The target was the R3H domain-containing protein from Dothideomycetes.

Target sequence, possibly a single domain of the protein: MPAVVGPHNLPAIPDEKLIEALESPRDRLFVLKLEQDFIDFIKDSRENELSLPNCNTFYRMLAHRLADYYLLGHVVDNTMTGVKITRTPYCRM

Starting nanobody, numbered sequentially along the chain: QVQLVESGGGLVQAGGSLRLSCVVSGSPSSINEMGWYRQAPGKQRELVAAITSSGGTNYVDSVKGRFTISKDNAKKTVYLQMNSLKPEDTADYFCNLKLGFFTSRHVWGQGTQVTVSS

This is the structural model for those sequences.
């Protein structure tokens, strides 16, 4: 049978670093609010890019992992201090 | 989806006044900032005025003392009161929302033309 490719094949086990962050009160707030930003971005198809400016290396790492979970594109931005998030055909909540 | 509808533009003589309105529809989760930008023919779009969710305001120097940004949260509306209008204020005026808790994305209106005759 052919493999199903797309949002329905999201990982069964969330990323280990995301789980650790959710167990920390400070880091949990960042992850949950960033998740809401990603969900809102996915729902609003008029914009193809989302900017996460000026975050430290640890929070950039969390942002990259969260983007992977939602099948969003992600790269370090031109300032090298933030993350640029992009829409893909497969991104969904 | 979030949409912005501007109104209140038109033709006015120098020294006159106009009030621009921008109505926000939809259900945005987080509004960081609301603002007005303008673009004259052959020029880049520039910030005119912005108001943060906490009520802080910012203006480009050329409009300070003449333009006032305000908002009505109950009506989901942002206003630009433009007094002492000059021909150099002639432009398309665009409403803008900056959305996101930790991220930044922008939603734009379709624009409203302001023409100031001498």
């Amino acid at each position: 049978m052919p493999a199903v490719v797309g949002p329905h094949n999201l990982p069964a086990i969330p990323d280990e670093k995301l789980i650790e962050a959710l167990e920390s009160p400070r880091d949990r707030l960042f992850v949950l609010k960033l998740e809401q930003d990603f969900i809102d971005f996915i729902k609003d198809s008029r914009e193809n890019e989302l900017s996460l400016p000026n975050c430290n290396t640890f929070y950039r790492m969390l942002a990259h992992r969260l983007a992977d979970y939602y099948l969003l594109g992600h790269v370090v931005d031109n300032t090298m201090t933030g993350v640029k998030i992009t829409r893909t055909p497969y991104c969904r909540m | 989806q979030v949409q912005l509808v501007e109104s209140g533009g038109g033709l006015v003589q120098a020294g006159g006044s106009l009030r621009l309105s921008c109505v926000v529809s939809g259900s945005p989760s987080s509004i960081n900032e609301m603002g007005w930008y303008r673009q004259a023919p052959g020029k880049q779009r520039e910030l005119v005025a912005a108001i943060t969710s906490s009520g802080g305001t910012n203006y480009v120097d050329s409009v300070k003392g003449r333009f006032t940004i305000s908002k009505d949260n109950a009506k989901k509306t942002v206003y630009l009161q433009m007094n002492s209008l000059k021909p150099e204020d002639t432009a398309d005026y665009f409403c803008n929302l900056k959305l996101g808790f930790f991220t930044s994305r922008h939603v734009w209106g379709q624009g409203t033309q302001v023409t100031v005759s001498s």

All structures and effects on binding described here were estimated by computation, and none was tested experimentally.

Taken alone, the F101P swap in the binder's CDR3 gave a variant predicted to bind less tightly than the running best, which was the starting nanobody. F101 had rested against K33, Q36 and D37 on a target helix, with its backbone hydrogen-bonded to D37. The proline variant could not be placed reliably. Proline has no amide hydrogen and restricts the backbone, so it may have disrupted that bond or the loop's shape.

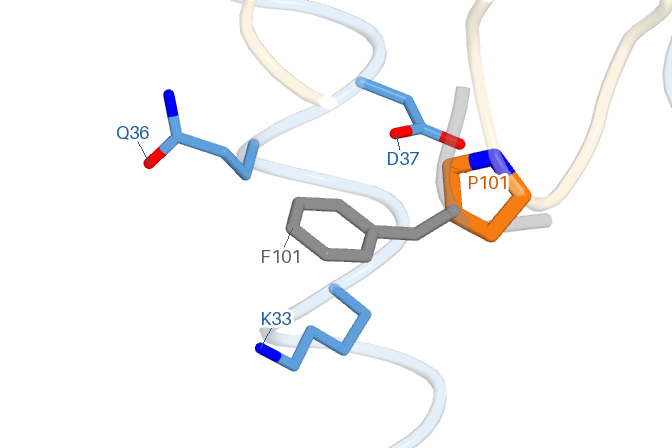
F101P laid onto the earlier design's pose near target K33, Q36 and D37, with the old side chain gray, the new one orange and target residues blue. Here and below, any dashes link polar atoms that lie close in one sampled model; the text goes by what most predictions agree on, which may be fewer bonds.

Predicted affinity after F102V, at the next CDR3 position, stood above that of the running best. The phenylalanine had lain against target F30 and K33. Valine kept that packing and the backbone hydrogen bond to D37, and it also reached L34. A compact, branched side chain probably settled into this nonpolar part of the helix more easily than a ring. The swap was carried forward.

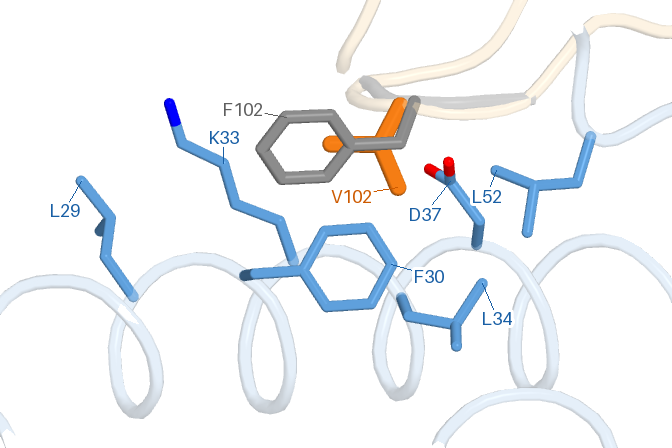
F102V with target L29, F30, K33, L34, D37 and L52.

In the model, the binder bearing S104V stuck to the target better than the running best. This CDR3 residue formed a backbone-to-backbone hydrogen bond with S51, on a target strand, both before and after the swap, so the contacts did not explain the gain. Valine favors an extended backbone and may have steadied the pairing. The running best now carried F102V and S104V.

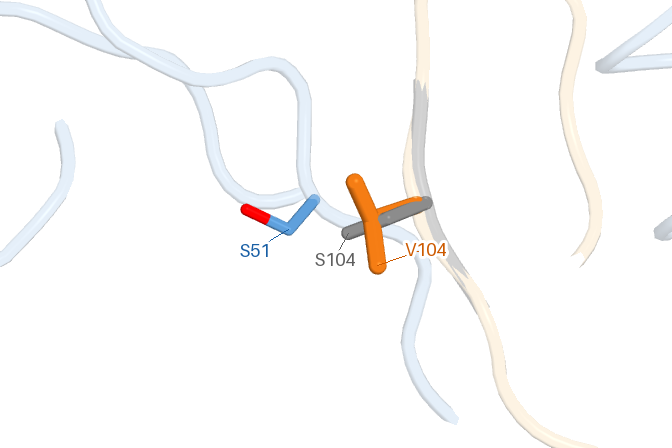
S104V beside target S51.

The S29V+G100K+R105Y design was predicted to associate far less readily than the running best. In the binder's CDR1, S29 had hydrogen-bonded to target D40. In CDR3, G100 had only grazed D37, while R105 had lain along F41, D44 and L50 and formed a salt bridge with D44. No dependable pose emerged for the variant. It gave up polar partners for the target's acidic residues and added bulk in place of a glycine, but the blame could not be assigned to any one swap.

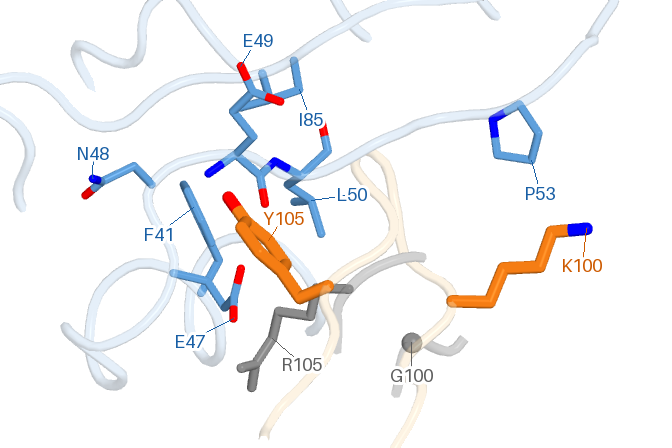
R105Y and G100K laid onto the earlier design's pose, with target F41, E47, N48, E49, L50, P53 and I85.

Given S29R, the model expected essentially unaltered binding. The serine's hydrogen bond to target D40 became a salt bridge, and the longer side chain leaned on Q36. Binder R105 also picked up contact with E47. However, the new arginine came close to the positive charge of target K43, and repulsion may have offset these gains. The running best kept its serine.

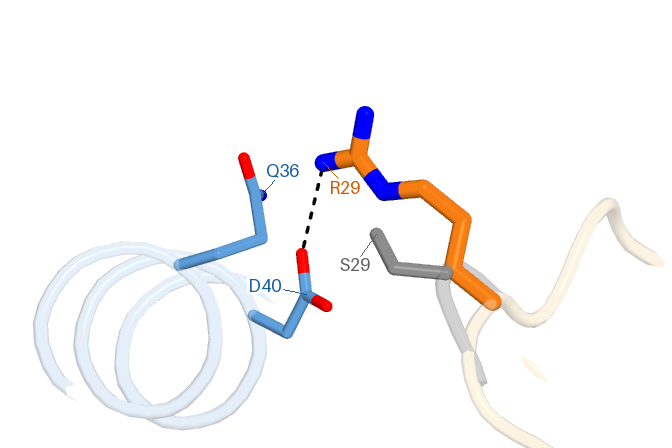
S29R with target Q36 and D40.

On its own, S29Y was predicted to make binding far weaker than that of the running best. The variant had no trustworthy pose to compare with the serine's bond to target D40. Size alone seemed an unlikely cause, since arginine had been tolerated. A rigid, uncharged ring may have been unable to fit where a small serine or a flexible arginine could engage the aspartate.

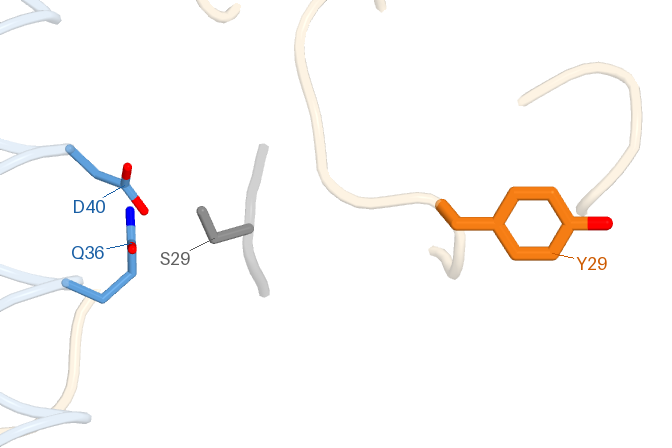
S29Y laid onto the earlier design's pose near target Q36 and D40.

Computed affinity after F101A fell below that of the running best. Alanine preserved the backbone hydrogen bond to target D37 and still touched K33, but the ring's packing against Q36 and D37 was gone. The smaller area of contact with the helix was the likely cost. Unlike proline, alanine left a defined pose, which fitted the idea that the backbone mattered here. The swap was set aside.

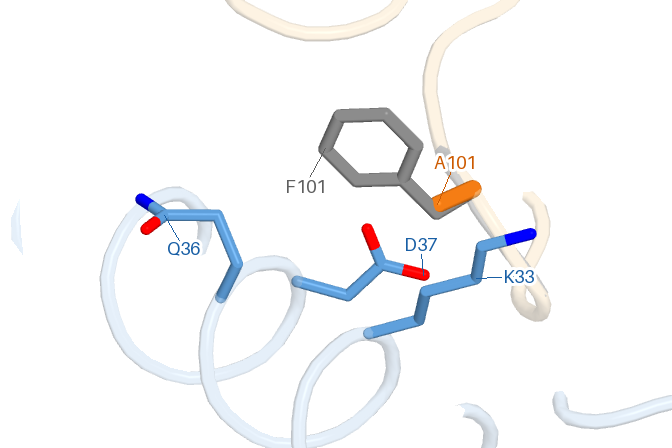
F101A with target K33, Q36 and D37.

The binder bearing V104W was expected to stick to the target worse than the running best. Tryptophan retained the backbone pairing with target S51 and added packing on S51 and P53, but neighboring binder residue R105 lost its contact with F41. The large ring may have nudged the loop out of position, gaining surface in one place at the expense of a more useful contact. Valine stayed.

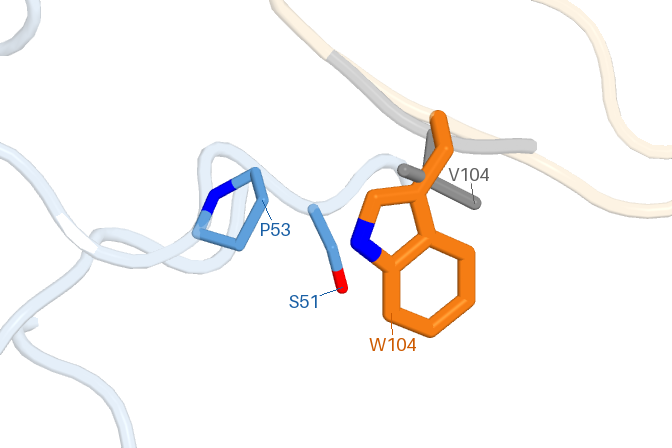
V104W with target S51 and P53.

With R105M, the modeled binder associated far less readily than the running best, and its position on the target was uncertain. Arginine had done double duty, laying its side chain along target F41 and L50 while pairing its charge with D44. Methionine is also long and flexible, but it is neutral. The result suggested that nonpolar packing could not make up for the salt bridge.

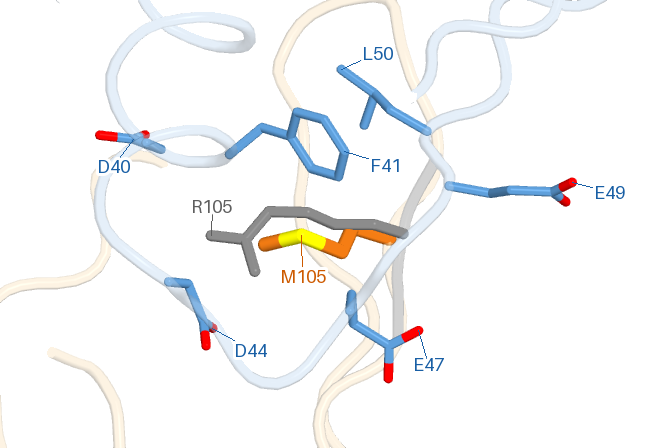
R105M with target D40, F41, D44, E47, E49 and L50.

Given R105L, the model again expected greatly diminished binding and found no convincing pose. Leucine might have suited target F41 and L50, but it had neither the arginine's reach nor any means of pairing with D44. With D40 and E47 also nearby, this acidic region seemed a poor home for a purely hydrophobic side chain. The running best remained the F102V+S104V design.

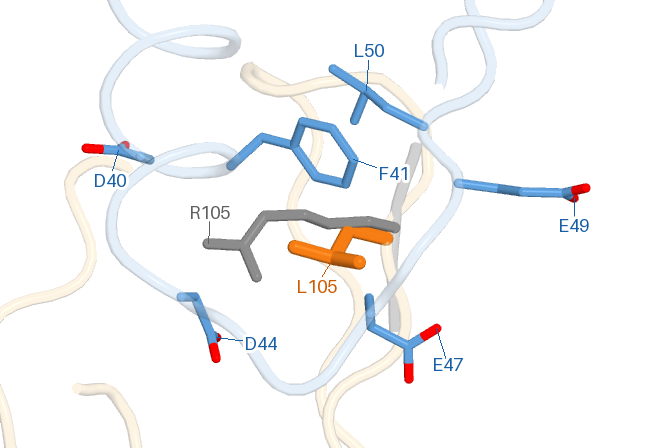
R105L laid onto the earlier design's pose, with target D40, F41, D44, E47, E49 and L50.

Taken together, S29R+S30Y+F101A gave a design predicted to bind more tightly than the running best. Binder R29 replaced the serine's hydrogen bond with a salt bridge to target D40 and packed on Q36, this time without a close approach to K43. At CDR1 position 30, where serine had made no lasting contact, tyrosine brushed Q36 and D37. A101 kept its K33 contact and backbone bond to D37 but shed the ring's other packing, and binder V107 gained contact with E47.

Separately, S29R had been neutral and F101A unfavorable. Removing the phenylalanine may have made room for the larger CDR1 residues along the same part of the helix, but S30Y was never tested alone and the credit could not be divided. All three swaps were carried forward.

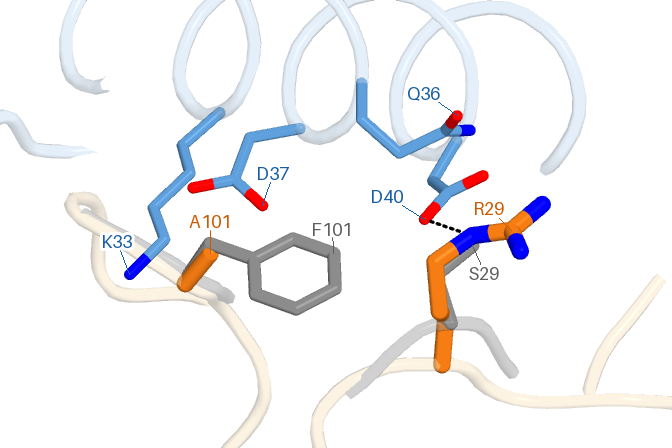
F101A and S29R with target K33, Q36, D37 and D40.

Predicted affinity after R105D stood far below that of the new running best. The contacts with target F41, D44 and L50 disappeared, and the binder adopted a different pose in which D105 formed a salt bridge with target R28. In the original pose, aspartate would have faced the like charge of D44, which plausibly drove the move. The running best was unchanged.

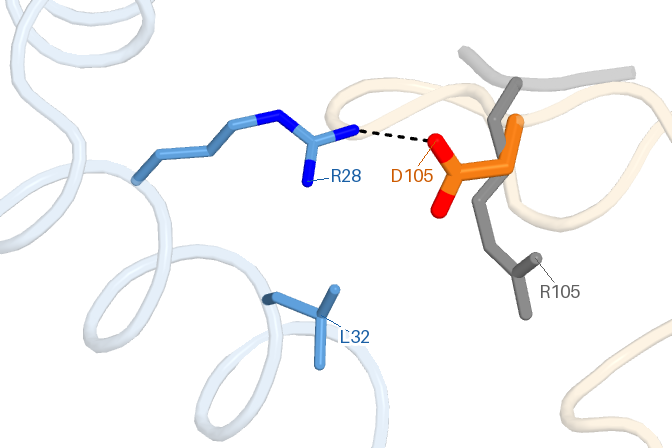
R105D with target R28 and L32, the old binder laid onto the new pose.

The binder bearing A101Y+V104L+R105S was modeled as sticking worse than the running best, and it too docked differently. Y101 left target K33 and D37 to nestle among L18, I19, L22, L66 and Y69, hydrogen-bonding to the backbone of D15 and, through its own backbone, to E35. L104 made no persistent contact, whereas valine had paired with S51 and, in the running best, also touched P53. S105 merely skimmed I39. Losing the arginine may have released the original pose, though the swaps were not separated. The design was dropped despite the tyrosine's extensive packing.

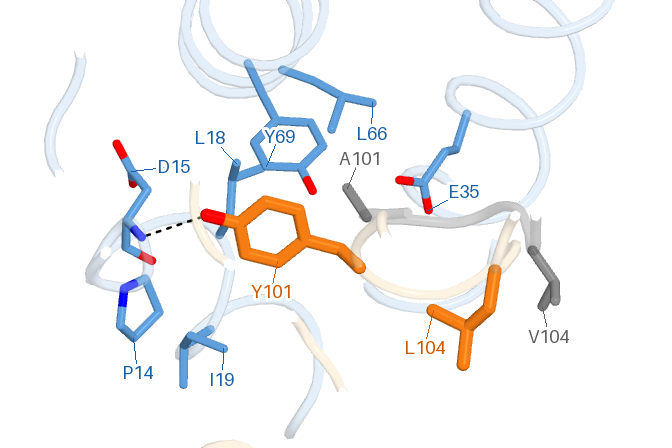
A101Y and V104L with target P14, D15, L18, I19, E35, L66 and Y69, the old binder laid onto the new pose.

The R105I variant was computed to associate far less readily than the running best. No well-defined pose replaced the one in which arginine had spanned target F41, L50 and D44. Isoleucine, like methionine and leucine, offered hydrophobic surface without a charge, and the shared outcome pointed to the salt bridge as an anchor. Arginine was retained.

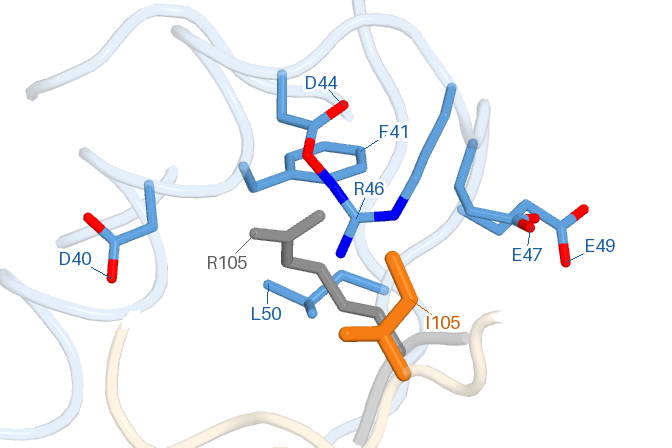
R105I with target D40, F41, D44, R46, E47, E49 and L50.

Given V104S, which restored the starting residue, the model expected diminished binding. The backbone pairing with target S51 survived, but the contact with P53 did not. Farther away, binder Q1 lost its packing on R46, and V107 lost E47. Valine had now outperformed serine in two backgrounds, perhaps because it helped seat the whole loop as well as offering a small nonpolar surface. It was kept.

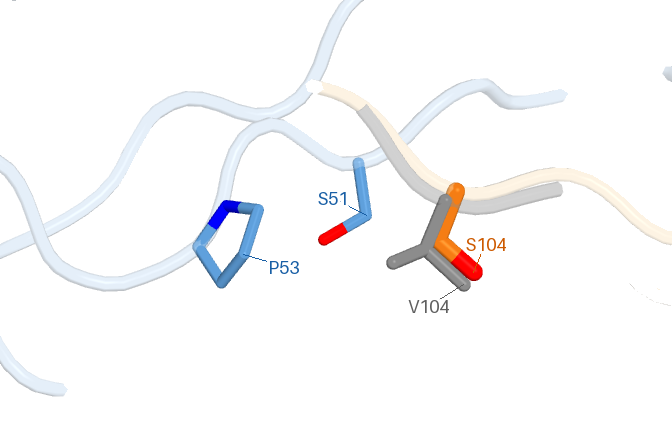
V104S with target S51 and P53.

Taken together, the CDR3 swaps V102T+T103I+V107S were predicted to leave binding far weaker than that of the running best, with no reliable pose. Binder V102 had packed on target F30, K33 and L34, and V107 on E47. T103 had bridged helix and strand, hydrogen-bonding to D37 through both backbone and side chain while touching L50 and L52. Isoleucine removed that hydroxyl, and threonine at 102 put one into a largely nonpolar site. Either could have hurt, as could V107S. None was kept.

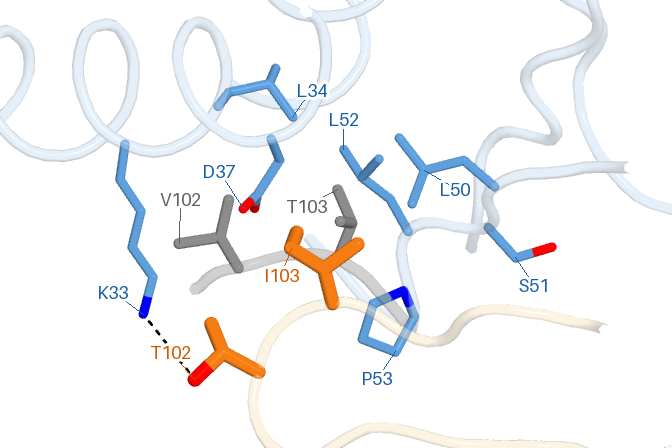
T103I and V102T with target K33, L34, D37, L50, S51, L52 and P53.

Modeled affinity after R29S stood below that of the running best. Serine hydrogen-bonded to target Q36 and D40 and still touched Q36, but the salt bridge was lost, as was binder V107's contact with E47. Arginine therefore contributed alongside Y30 and A101, although it had made little difference without them. Its value apparently depended on how its neighbors positioned it, and R29 stayed.

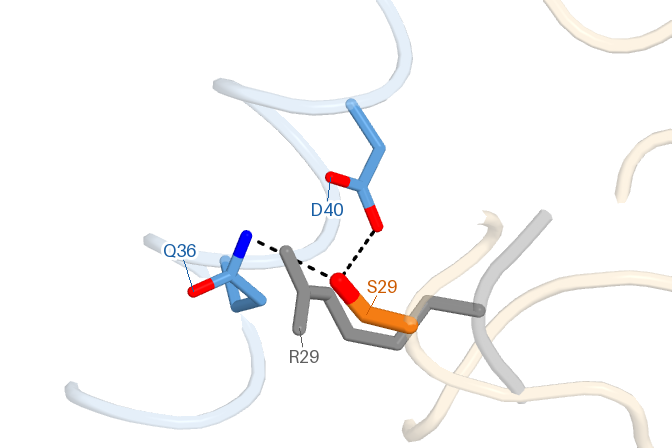
R29S with target Q36 and D40.

The best design overall carried S29R+S30Y+F101A+F102V+S104V. It was predicted to bind far better than the starting nanobody, with moderate confidence in the modeled interface.

Final sequence: QVQLVESGGGLVQAGGSLRLSCVVSGSPRYINEMGWYRQAPGKQRELVAAITSSGGTNYVDSVKGRFTISKDNAKKTVYLQMNSLKPEDTADYFCNLKLGAVTVRHVWGQGTQVTVSS

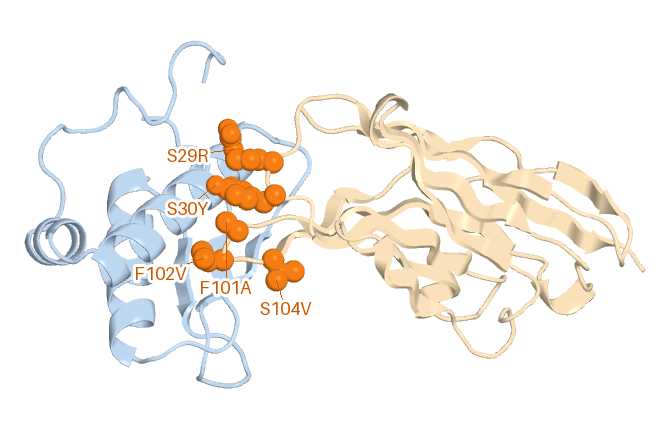
The whole final complex, with the target pale blue, the binder pale orange and side chains that differ from the start as orange spheres.

The predictions favored a binder whose CDR3 ran between the target's helix and strand, with the backbone of positions 101 to 103 bonded to D37 and that of 104 paired with S51. Position 105 had the clearest requirement, an arginine lying on target F41 and L50 and bridging to D44. Valine suited 102, against F30, K33 and L34, and also 104, beside P53. Threonine at 103 linked D37 with L50 and L52, though it was never varied alone. In CDR1, arginine at 29 was favored opposite D40 when accompanied by Y30 and A101.

The predictions argued against hydrophobic or acidic replacements at 105, proline at 101, tyrosine at 29, and either serine or tryptophan at 104. Alanine at 101 was favored only as part of the combination with the CDR1 swaps. Extra packing did not pay when it came with the loss of the original pose or of the arginine's hold on F41.